# Reshaping a nanobody against an acyl-ACP thioesterase hotdog domain

The target was an Acidobacteriota protein containing an acyl-ACP thioesterase N-terminal hotdog domain: MKFSHSFRVSAEDIDTQGHVNNVAYVRWIQDVAVAHWFSATTETTREKYVWMVTRHEIDYKKQAFETEEIIVKTWVGEPTRISWERFTEIRRGEDLLVKARSVWCLIDRETLKPTRISKEMKELF

The starting binder was a 115-residue nanobody: QLQLVESGGGLVQAGGSMRLSCAASRNVANYFEGWHRQAPGKQRELVAKIYSKFPFYADSVKGRFTISRDNTKNTVYLQMNSLKVEDTAVYYCAAVDTIFGLTYWGQGTQVTVSS

The two are predicted to dock like this:
Amino acid sequence: MKFSHSFRVSAEDIDTQGHVNNVAYVRWIQDVAVAHWFSATTETTREKYVWMVTRHEIDYKKQAFETEEIIVKTWVGEPTRISWERFTEIRRGEDLLVKARSVWCLIDRETLKPTRISKEMKELF
Amino acid sequence: QLQLVESGGGLVQAGGSMRLSCAASRNVANYFEGWHRQAPGKQRELVAKIYSKFPFYADSVKGRFTISRDNTKNTVYLQMNSLKVEDTAVYYCAAVDTIFGLTYWGQGTQVTVSS
């Protein structure tokens, strides 16, 4: 299932060259994944598990500027035993600004080690 | 420790507007911040929360309340429009550490909506 939200680019997101800082896109890619996890889970589940990102692959296609409205959309791909790929697109209208693939590892909060993604967890997204 | 201080509560007529503020004692960029409320004799309930650019709202307040964040002031706002008598409650600011799961609460601010 896809998860999305739109917002306006603010001054804090802009670098000295006048467009969105590339680091801001990385932050949004990570943050939308966290938000999606929180939207799909209970506090009980989140007390047991946390995700750790192990890889971001990011293509910067077009620049964005302050006050522009953008849409961040994310969805999951194929899970492995302990990892799950995630795709994120950032758009202005129909213009693709950023395209990303990320890999997240499921961590057990009690042991602090990677743990198996259960069948039930695979059905959350 | 993290301290949260609410302000902006008070008395307002039904149909009116009010803005609550929650100032954090330090940077909370990696926290879910939000507002819960508790009416007399009822359980505390989530009103709204925000993480980064991503807000979430209880169904009872969607379209009427807006949560926003000013990271330069470490402050989260709740703009409450079209207030109803049912919105009368003590409103509590909360921040949840997304890494460790610890929750910090403010002391609460009273909102009273009169008919």

The site centered on a target helix carrying W28, D31, V32, V34, A35, F38 and S39. On one side lay a strand bearing F3, H5 and F7, with acidic E12 and D13 just beyond it; toward the other lay R46 and the loop residue R109. The nanobody's CDR2 spanned strand and helix, F32 of CDR1 rested on target F38, and CDR3 reached F38 and R109.

All structures, and the effect of every swap, were computed rather than measured. Each trial began from the best design so far, the working design. Numbering runs sequentially along each chain, without an antibody scheme.

## CDR2 between strand and helix

Trial 1, F54L/G101S, ranked lower than the starting design. Binder F54 had sat among target H5, D31, V32 and A35, while G101 in CDR3 only grazed target R109. The variant could not be placed reliably, so there were no new contacts to compare, and neither swap could be blamed alone.

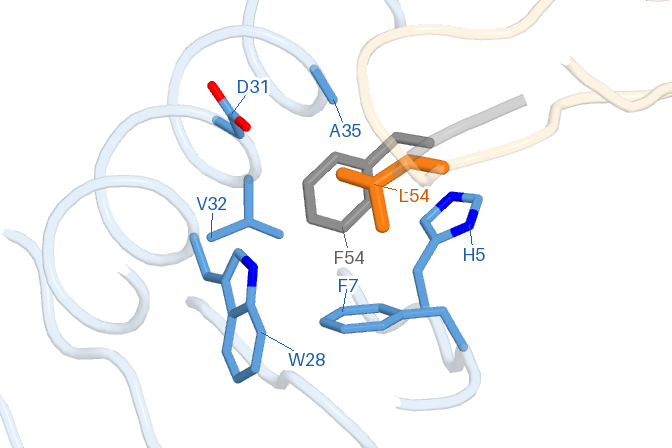
F54L, with the old side chain in gray, the new one in orange, and target residues including H5, D31, V32 and A35 in blue. The close-ups each come from a single predicted structure, whose polar contacts are dashed; only those that persist from model to model count as bonds in the text.

## CDR3 beside target F38 and R109

Trial 2, T98R, left predicted affinity about the same. Threonine had leaned on target F38; arginine lay against V34 instead and made a backbone hydrogen bond to R109, while binder F32 also reached V34. It looked like an even trade, and threonine stayed.

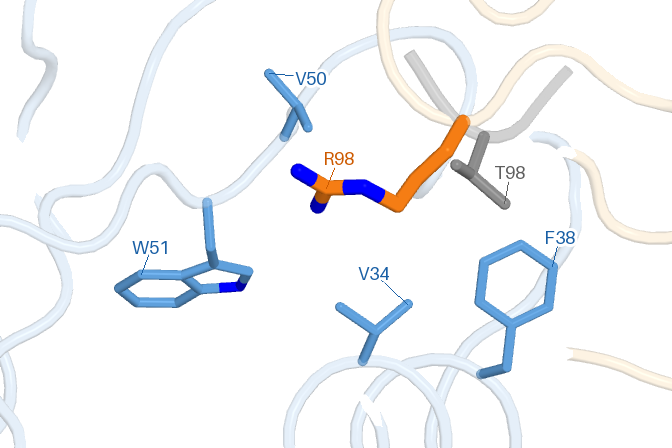
T98R beside target V34, F38, V50 and W51.

In trial 3, V96T/G101N was predicted to bind more tightly and became the working design. Neither valine nor threonine at 96 kept steady contact with the target, but the new asparagine at 101 reached target E47. A polar side chain plausibly suited this charged edge, although an indirect effect of T96 on the loop could also have contributed.

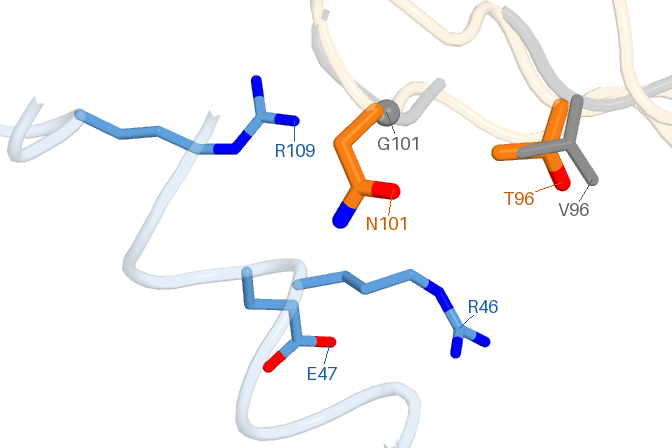
V96T/G101N, with target R46, E47 and R109.

Trial 4, N101F, was computed to be unfavorable. The ring exchanged asparagine's contact with target E47 for packing against F38, R46 and R109, and binder T98 lost its hold on F38. The phenylalanine may have gained its place at a neighbor's expense.

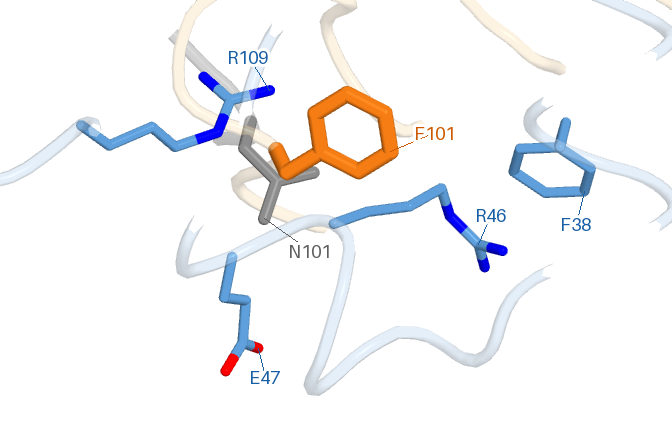
N101F among target F38, R46, E47 and R109.

## CDR2 and the target's acidic residues

Trial 5, Y51K/K53N, ranked lower. Binder Y51 had covered target D31 and V34. Binder K53 had lain along target F7 and W28, with a salt bridge to D13 and a backbone hydrogen bond to H5. No dependable pose emerged for the variant. Removing the charge at 53 and introducing one near hydrophobic V34 were both possible costs.

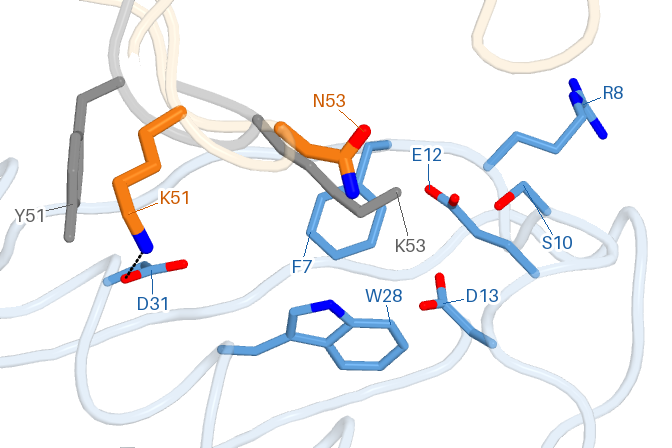
Y51K/K53N, with target residues including F7, D13, W28 and D31.

Predicted affinity rose with Y51L in trial 6, and the swap was carried forward. Leucine kept tyrosine's packing on target D31 and V34, and the gains appeared elsewhere: binder K53 hydrogen-bonded to target S10, binder F54 reached target F7, and framework N71 hydrogen-bonded to target E12. The smaller hydrophobic side chain may have let the whole loop seat more closely.

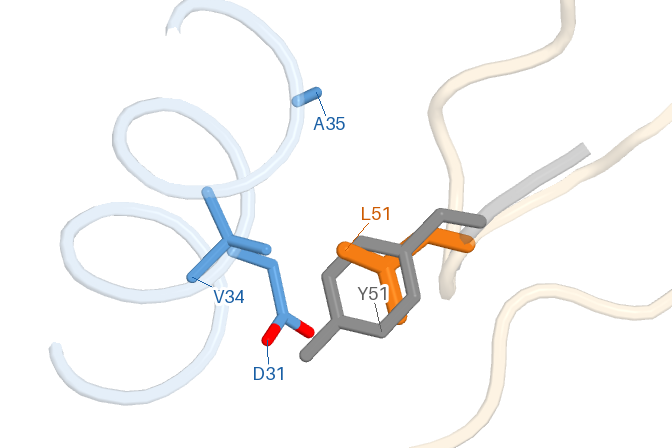
Y51L against target D31, V34 and A35.

## CDR3 at the charged edge

Trial 7, T98V/N101G, was predicted to bind more weakly. Valine, nearly the same shape as threonine, preserved the contacts that position 98 now made with target V34 and F38. Glycine gave up a hydrogen bond that N101 had by then formed with target E43, and merely brushed R109. That loss was the more visible explanation, but the swaps were not separated.

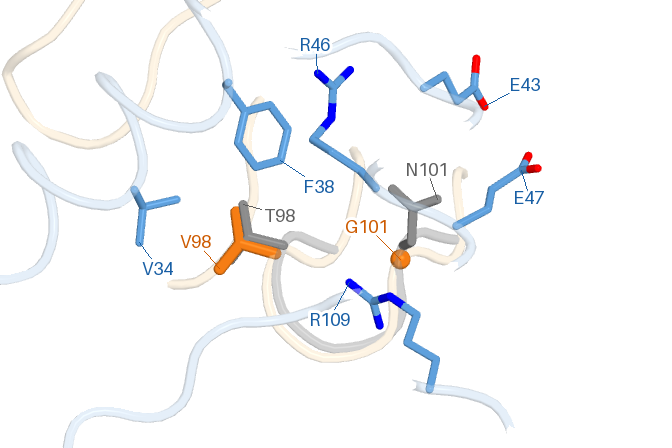
T98V/N101G, with target residues including V34, F38, E43 and R109.

Trial 8, F100Q/N101W, ranked level with the working design and was not kept. Position 100 only skimmed target R109 with either side chain. Tryptophan replaced the bond to target E43 with packing across V34, F38, R46 and R109. Binder K49 and F56 also reached F38, and K49 no longer sat near the like-charged R46. These additions brought no net predicted gain.

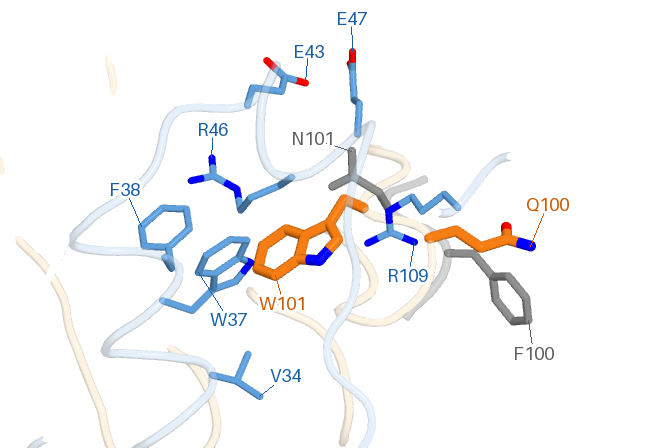
F100Q/N101W, with target residues including V34, F38, E43, R46 and R109.

## CDR1 and CDR2 along the helix and strand

Trial 9, F32L/P55N, ranked far lower. Binder F32 had met target F38 ring to ring, and binder P55 had rested against target H5; the variant had no trustworthy placement. Losing an aromatic contact or the proline's restraint on the CDR2 backbone could each have mattered.

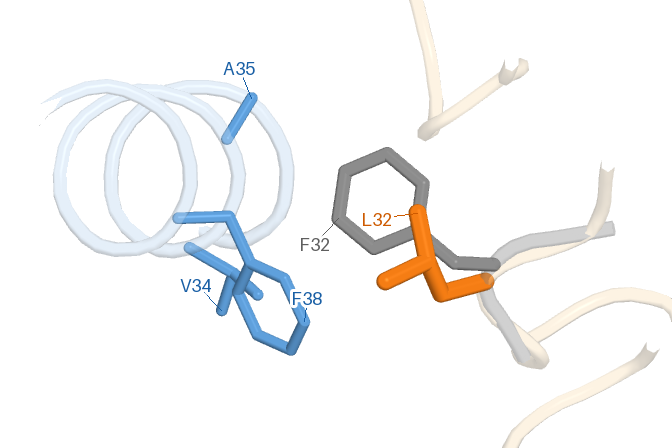
F32L, with the variant laid onto the earlier design's pose, beside target V34, A35 and F38.

S52Y, in trial 10, was computed to be strongly unfavorable. Serine had touched and hydrogen-bonded to target D31. Tyrosine spread over target R27, W28 and D31 and bonded to E12, while binder N30 lost its hydrogen bond to R27. The ring probably demanded more room than this spot against the helix offered.

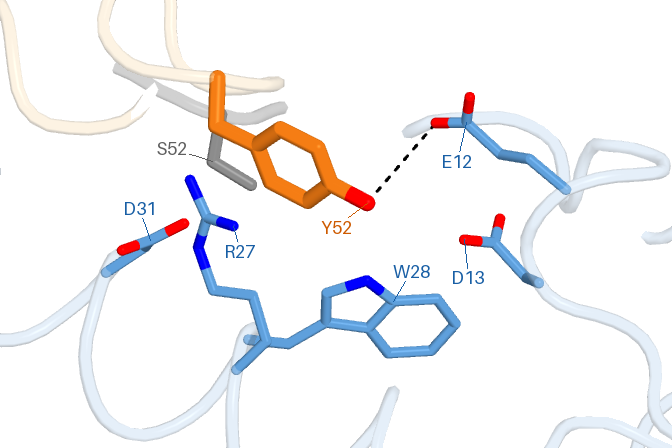
S52Y among target E12, D13, R27, W28 and D31.

Trial 11, F54Y, made no appreciable difference to predicted affinity, so phenylalanine stayed. Tyrosine held on to target H5, D31, V32 and A35, dropped F7 and V72, and added a hydrogen bond to the backbone of W28. The pocket seemed to accept either ring, with the polar bond perhaps offsetting lost packing.

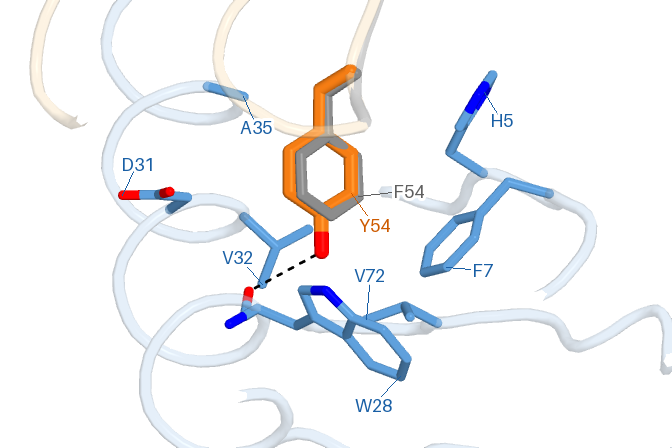
F54Y among target H5, F7, W28, D31, V32, A35 and V72.

Trial 12, S52G, was computed to be favorable and joined the working design. Glycine surrendered serine's hydrogen bond to target D31 and scarcely touched that residue, so the contacts alone did not explain the gain. Taken with the tyrosine result, it suggested that clearance or backbone freedom mattered more here than a hydrogen bond.

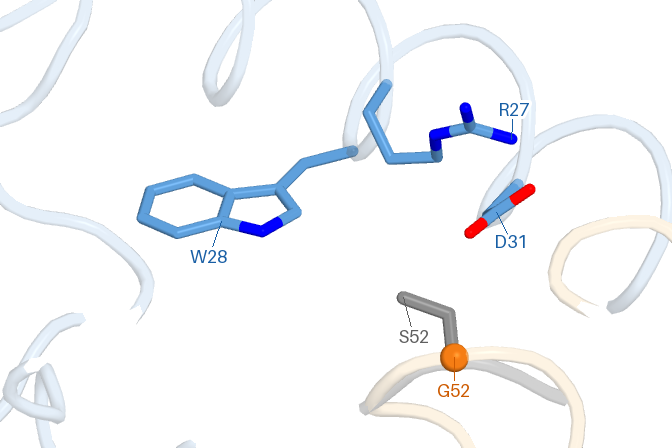
S52G beside target R27, W28 and D31.

## The center of CDR2

In trial 13, K53R lowered predicted affinity. Lysine by now formed salt bridges with target E12 and D13. Arginine kept these, along with the contacts to H5, F7 and S10, and added a bond to the backbone of R8, but it lost the packing on W28. With charge unchanged, the likely difference was shape: slender lysine may have fitted beside W28 better than a broad guanidinium group.

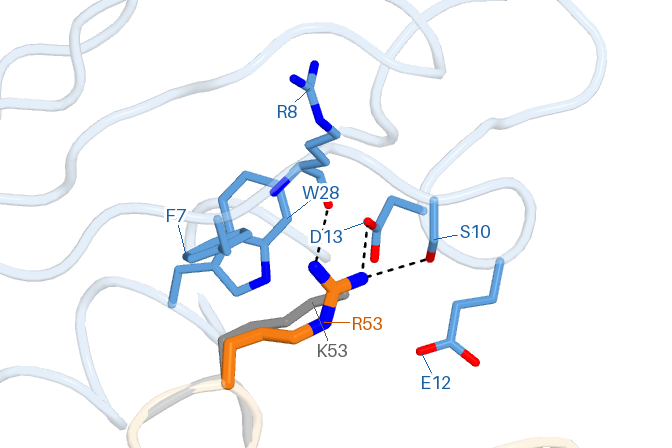
K53R among target F7, R8, S10, E12, D13 and W28.

Trial 14, K53R/F54L, was predicted to bind much more weakly. Arginine again lost target W28, and this time also the backbone bond to H5, which binder P55 made instead. Leucine fell short of target A35 and V72. Binder F32 and L51 picked up A35, while binder F56 left target S39. The drop exceeded that of K53R alone, suggesting that the leucine added its own cost.

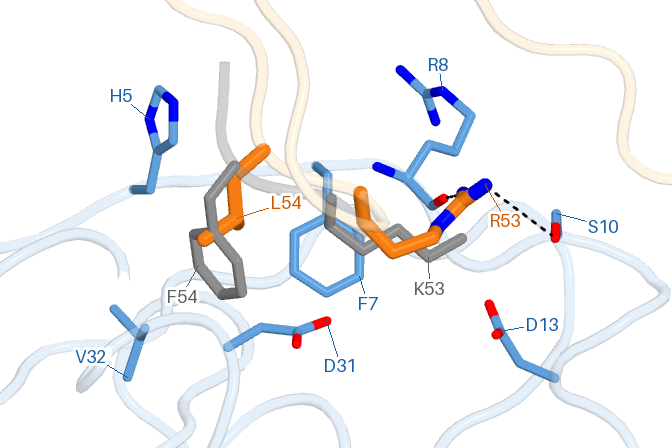
K53R/F54L, with target H5, F7, R8, S10, D13, D31 and V32.

F54L by itself, in trial 15, ranked lower. Leucine retained target H5, F7, D31 and V32 but again missed A35 and V72. Binder K53 and P55 lost their contacts with H5, although F56 gained one, and F32 and L51 again reached A35. An aromatic ring apparently filled this pocket better and helped align the loop with the strand.

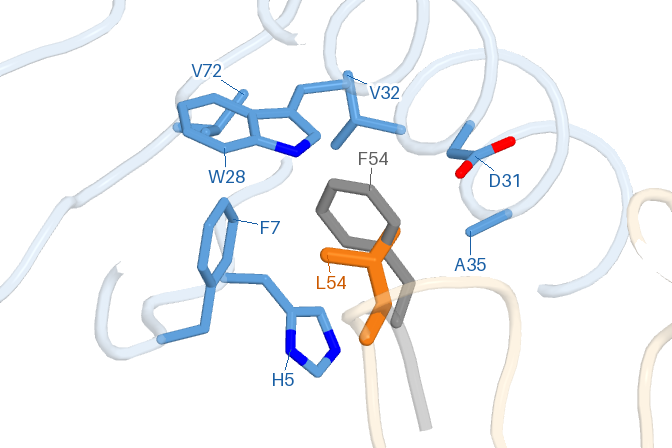
F54L among target H5, F7, W28, D31, V32, A35 and V72.

## Where CDR3 and CDR2 met the helix

Trial 16, T98E, was computed to be unfavorable. Glutamate made a backbone hydrogen bond to target R109 but abandoned threonine's packing on V34 and F38, which binder F32 and K49 respectively took up. A carboxylate is costly to strip of water and may have been poorly suited to this hydrophobic patch.

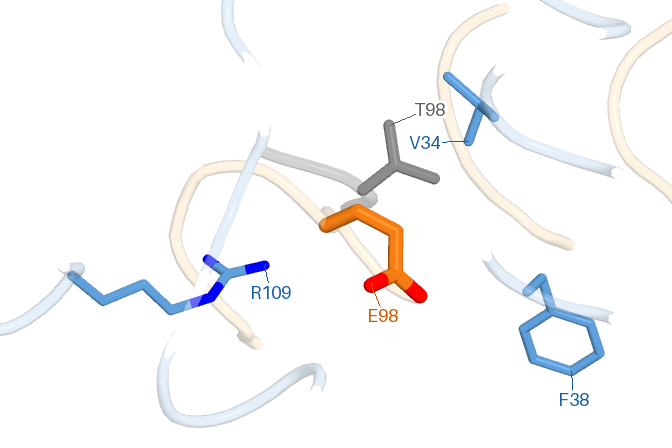
T98E beside target V34, F38 and R109.

With T98D in trial 17, predicted affinity fell sharply. Aspartate likewise left target V34 and F38, and formed a salt bridge as well as a backbone bond with R109. Neither that pairing nor new helix contacts from binder F32, K49 and F56 compensated. Since arginine had been tolerated earlier, the trouble was perhaps negative charge, held especially near the patch by the shorter side chain.

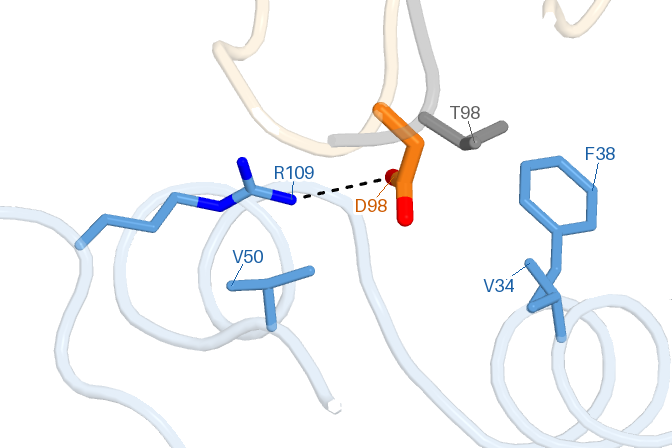
T98D beside target V34, F38, V50 and R109.

Trial 18, K53R/T98V, ranked lower. Arginine gained the bond to target R8's backbone but lost lysine's contacts with W28, S10 and E12. Valine preserved the packing on target V34 and F38 and added a backbone bond to R109. K53R had already been unfavorable alone, so this said little against valine beyond its failure to rescue the design.

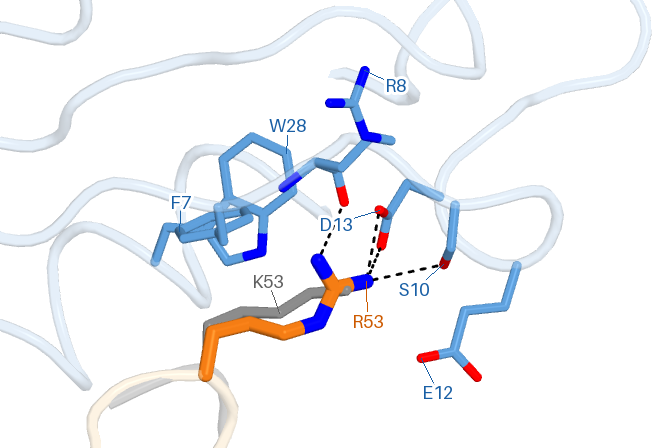
K53R in the K53R/T98V variant, with target F7, R8, S10, E12, D13 and W28.

## CDR2 at target H5

Trial 19, P55L, was predicted to bind far more weakly. Proline's packing against target H5 gave way to a backbone hydrogen bond, and changes spread across the site. Binder F56 lost target S39, while binder F32, T96 and N101 reached target A35, F38 and R46 respectively. Such distant shifts suggested that proline had been setting the shape of CDR2, and with it the seating of the nanobody.

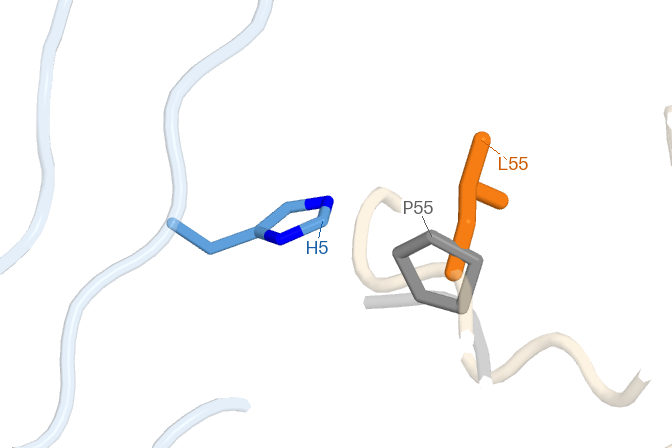
P55L beside target H5.

## The whole interface

The best design carried Y51L/S52G/V96T/G101N. It ranked far higher than the start, and its interface was predicted with confidence.

Its sequence was: QLQLVESGGGLVQAGGSMRLSCAASRNVANYFEGWHRQAPGKQRELVAKILGKFPFYADSVKGRFTISRDNTKNTVYLQMNSLKVEDTAVYYCAATDTIFNLTYWGQGTQVTVSS

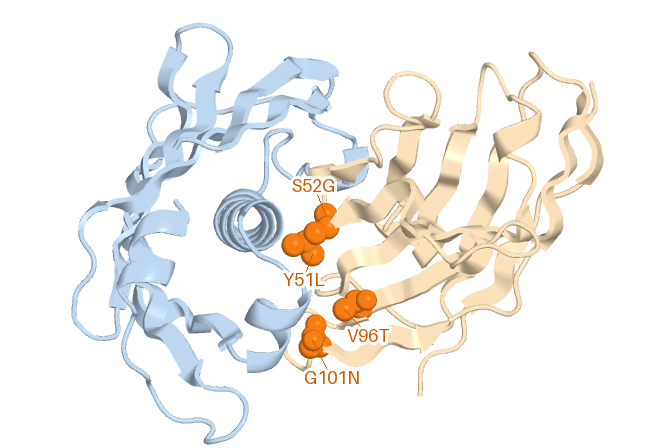
The final complex, with the target in pale blue, the binder in pale orange, and the side chains that differ from the start as orange spheres.

The predictions favored a binder whose CDR2 carried the interface. That meant lysine at 53, lying along target F7 and W28 to reach E12 and D13; phenylalanine or tyrosine at 54, between strand and helix; and proline at 55, against H5. Just before these, they favored less bulk, with leucine at 51 and glycine at 52. Binder F32 and F56 supplied further aromatic packing, although F32 was never changed alone and F56 never changed at all.

In CDR3, the predictions favored keeping a side chain such as threonine at 98 against the target's V34 and F38 patch, and they favored asparagine at 101 together with threonine at 96. They argued against acids at 98, a large ring at 52, arginine at 53, leucine at 54 or 55, and phenylalanine at 101. On this surface, an added hydrogen bond or salt bridge did not raise predicted affinity when it came at the cost of existing packing.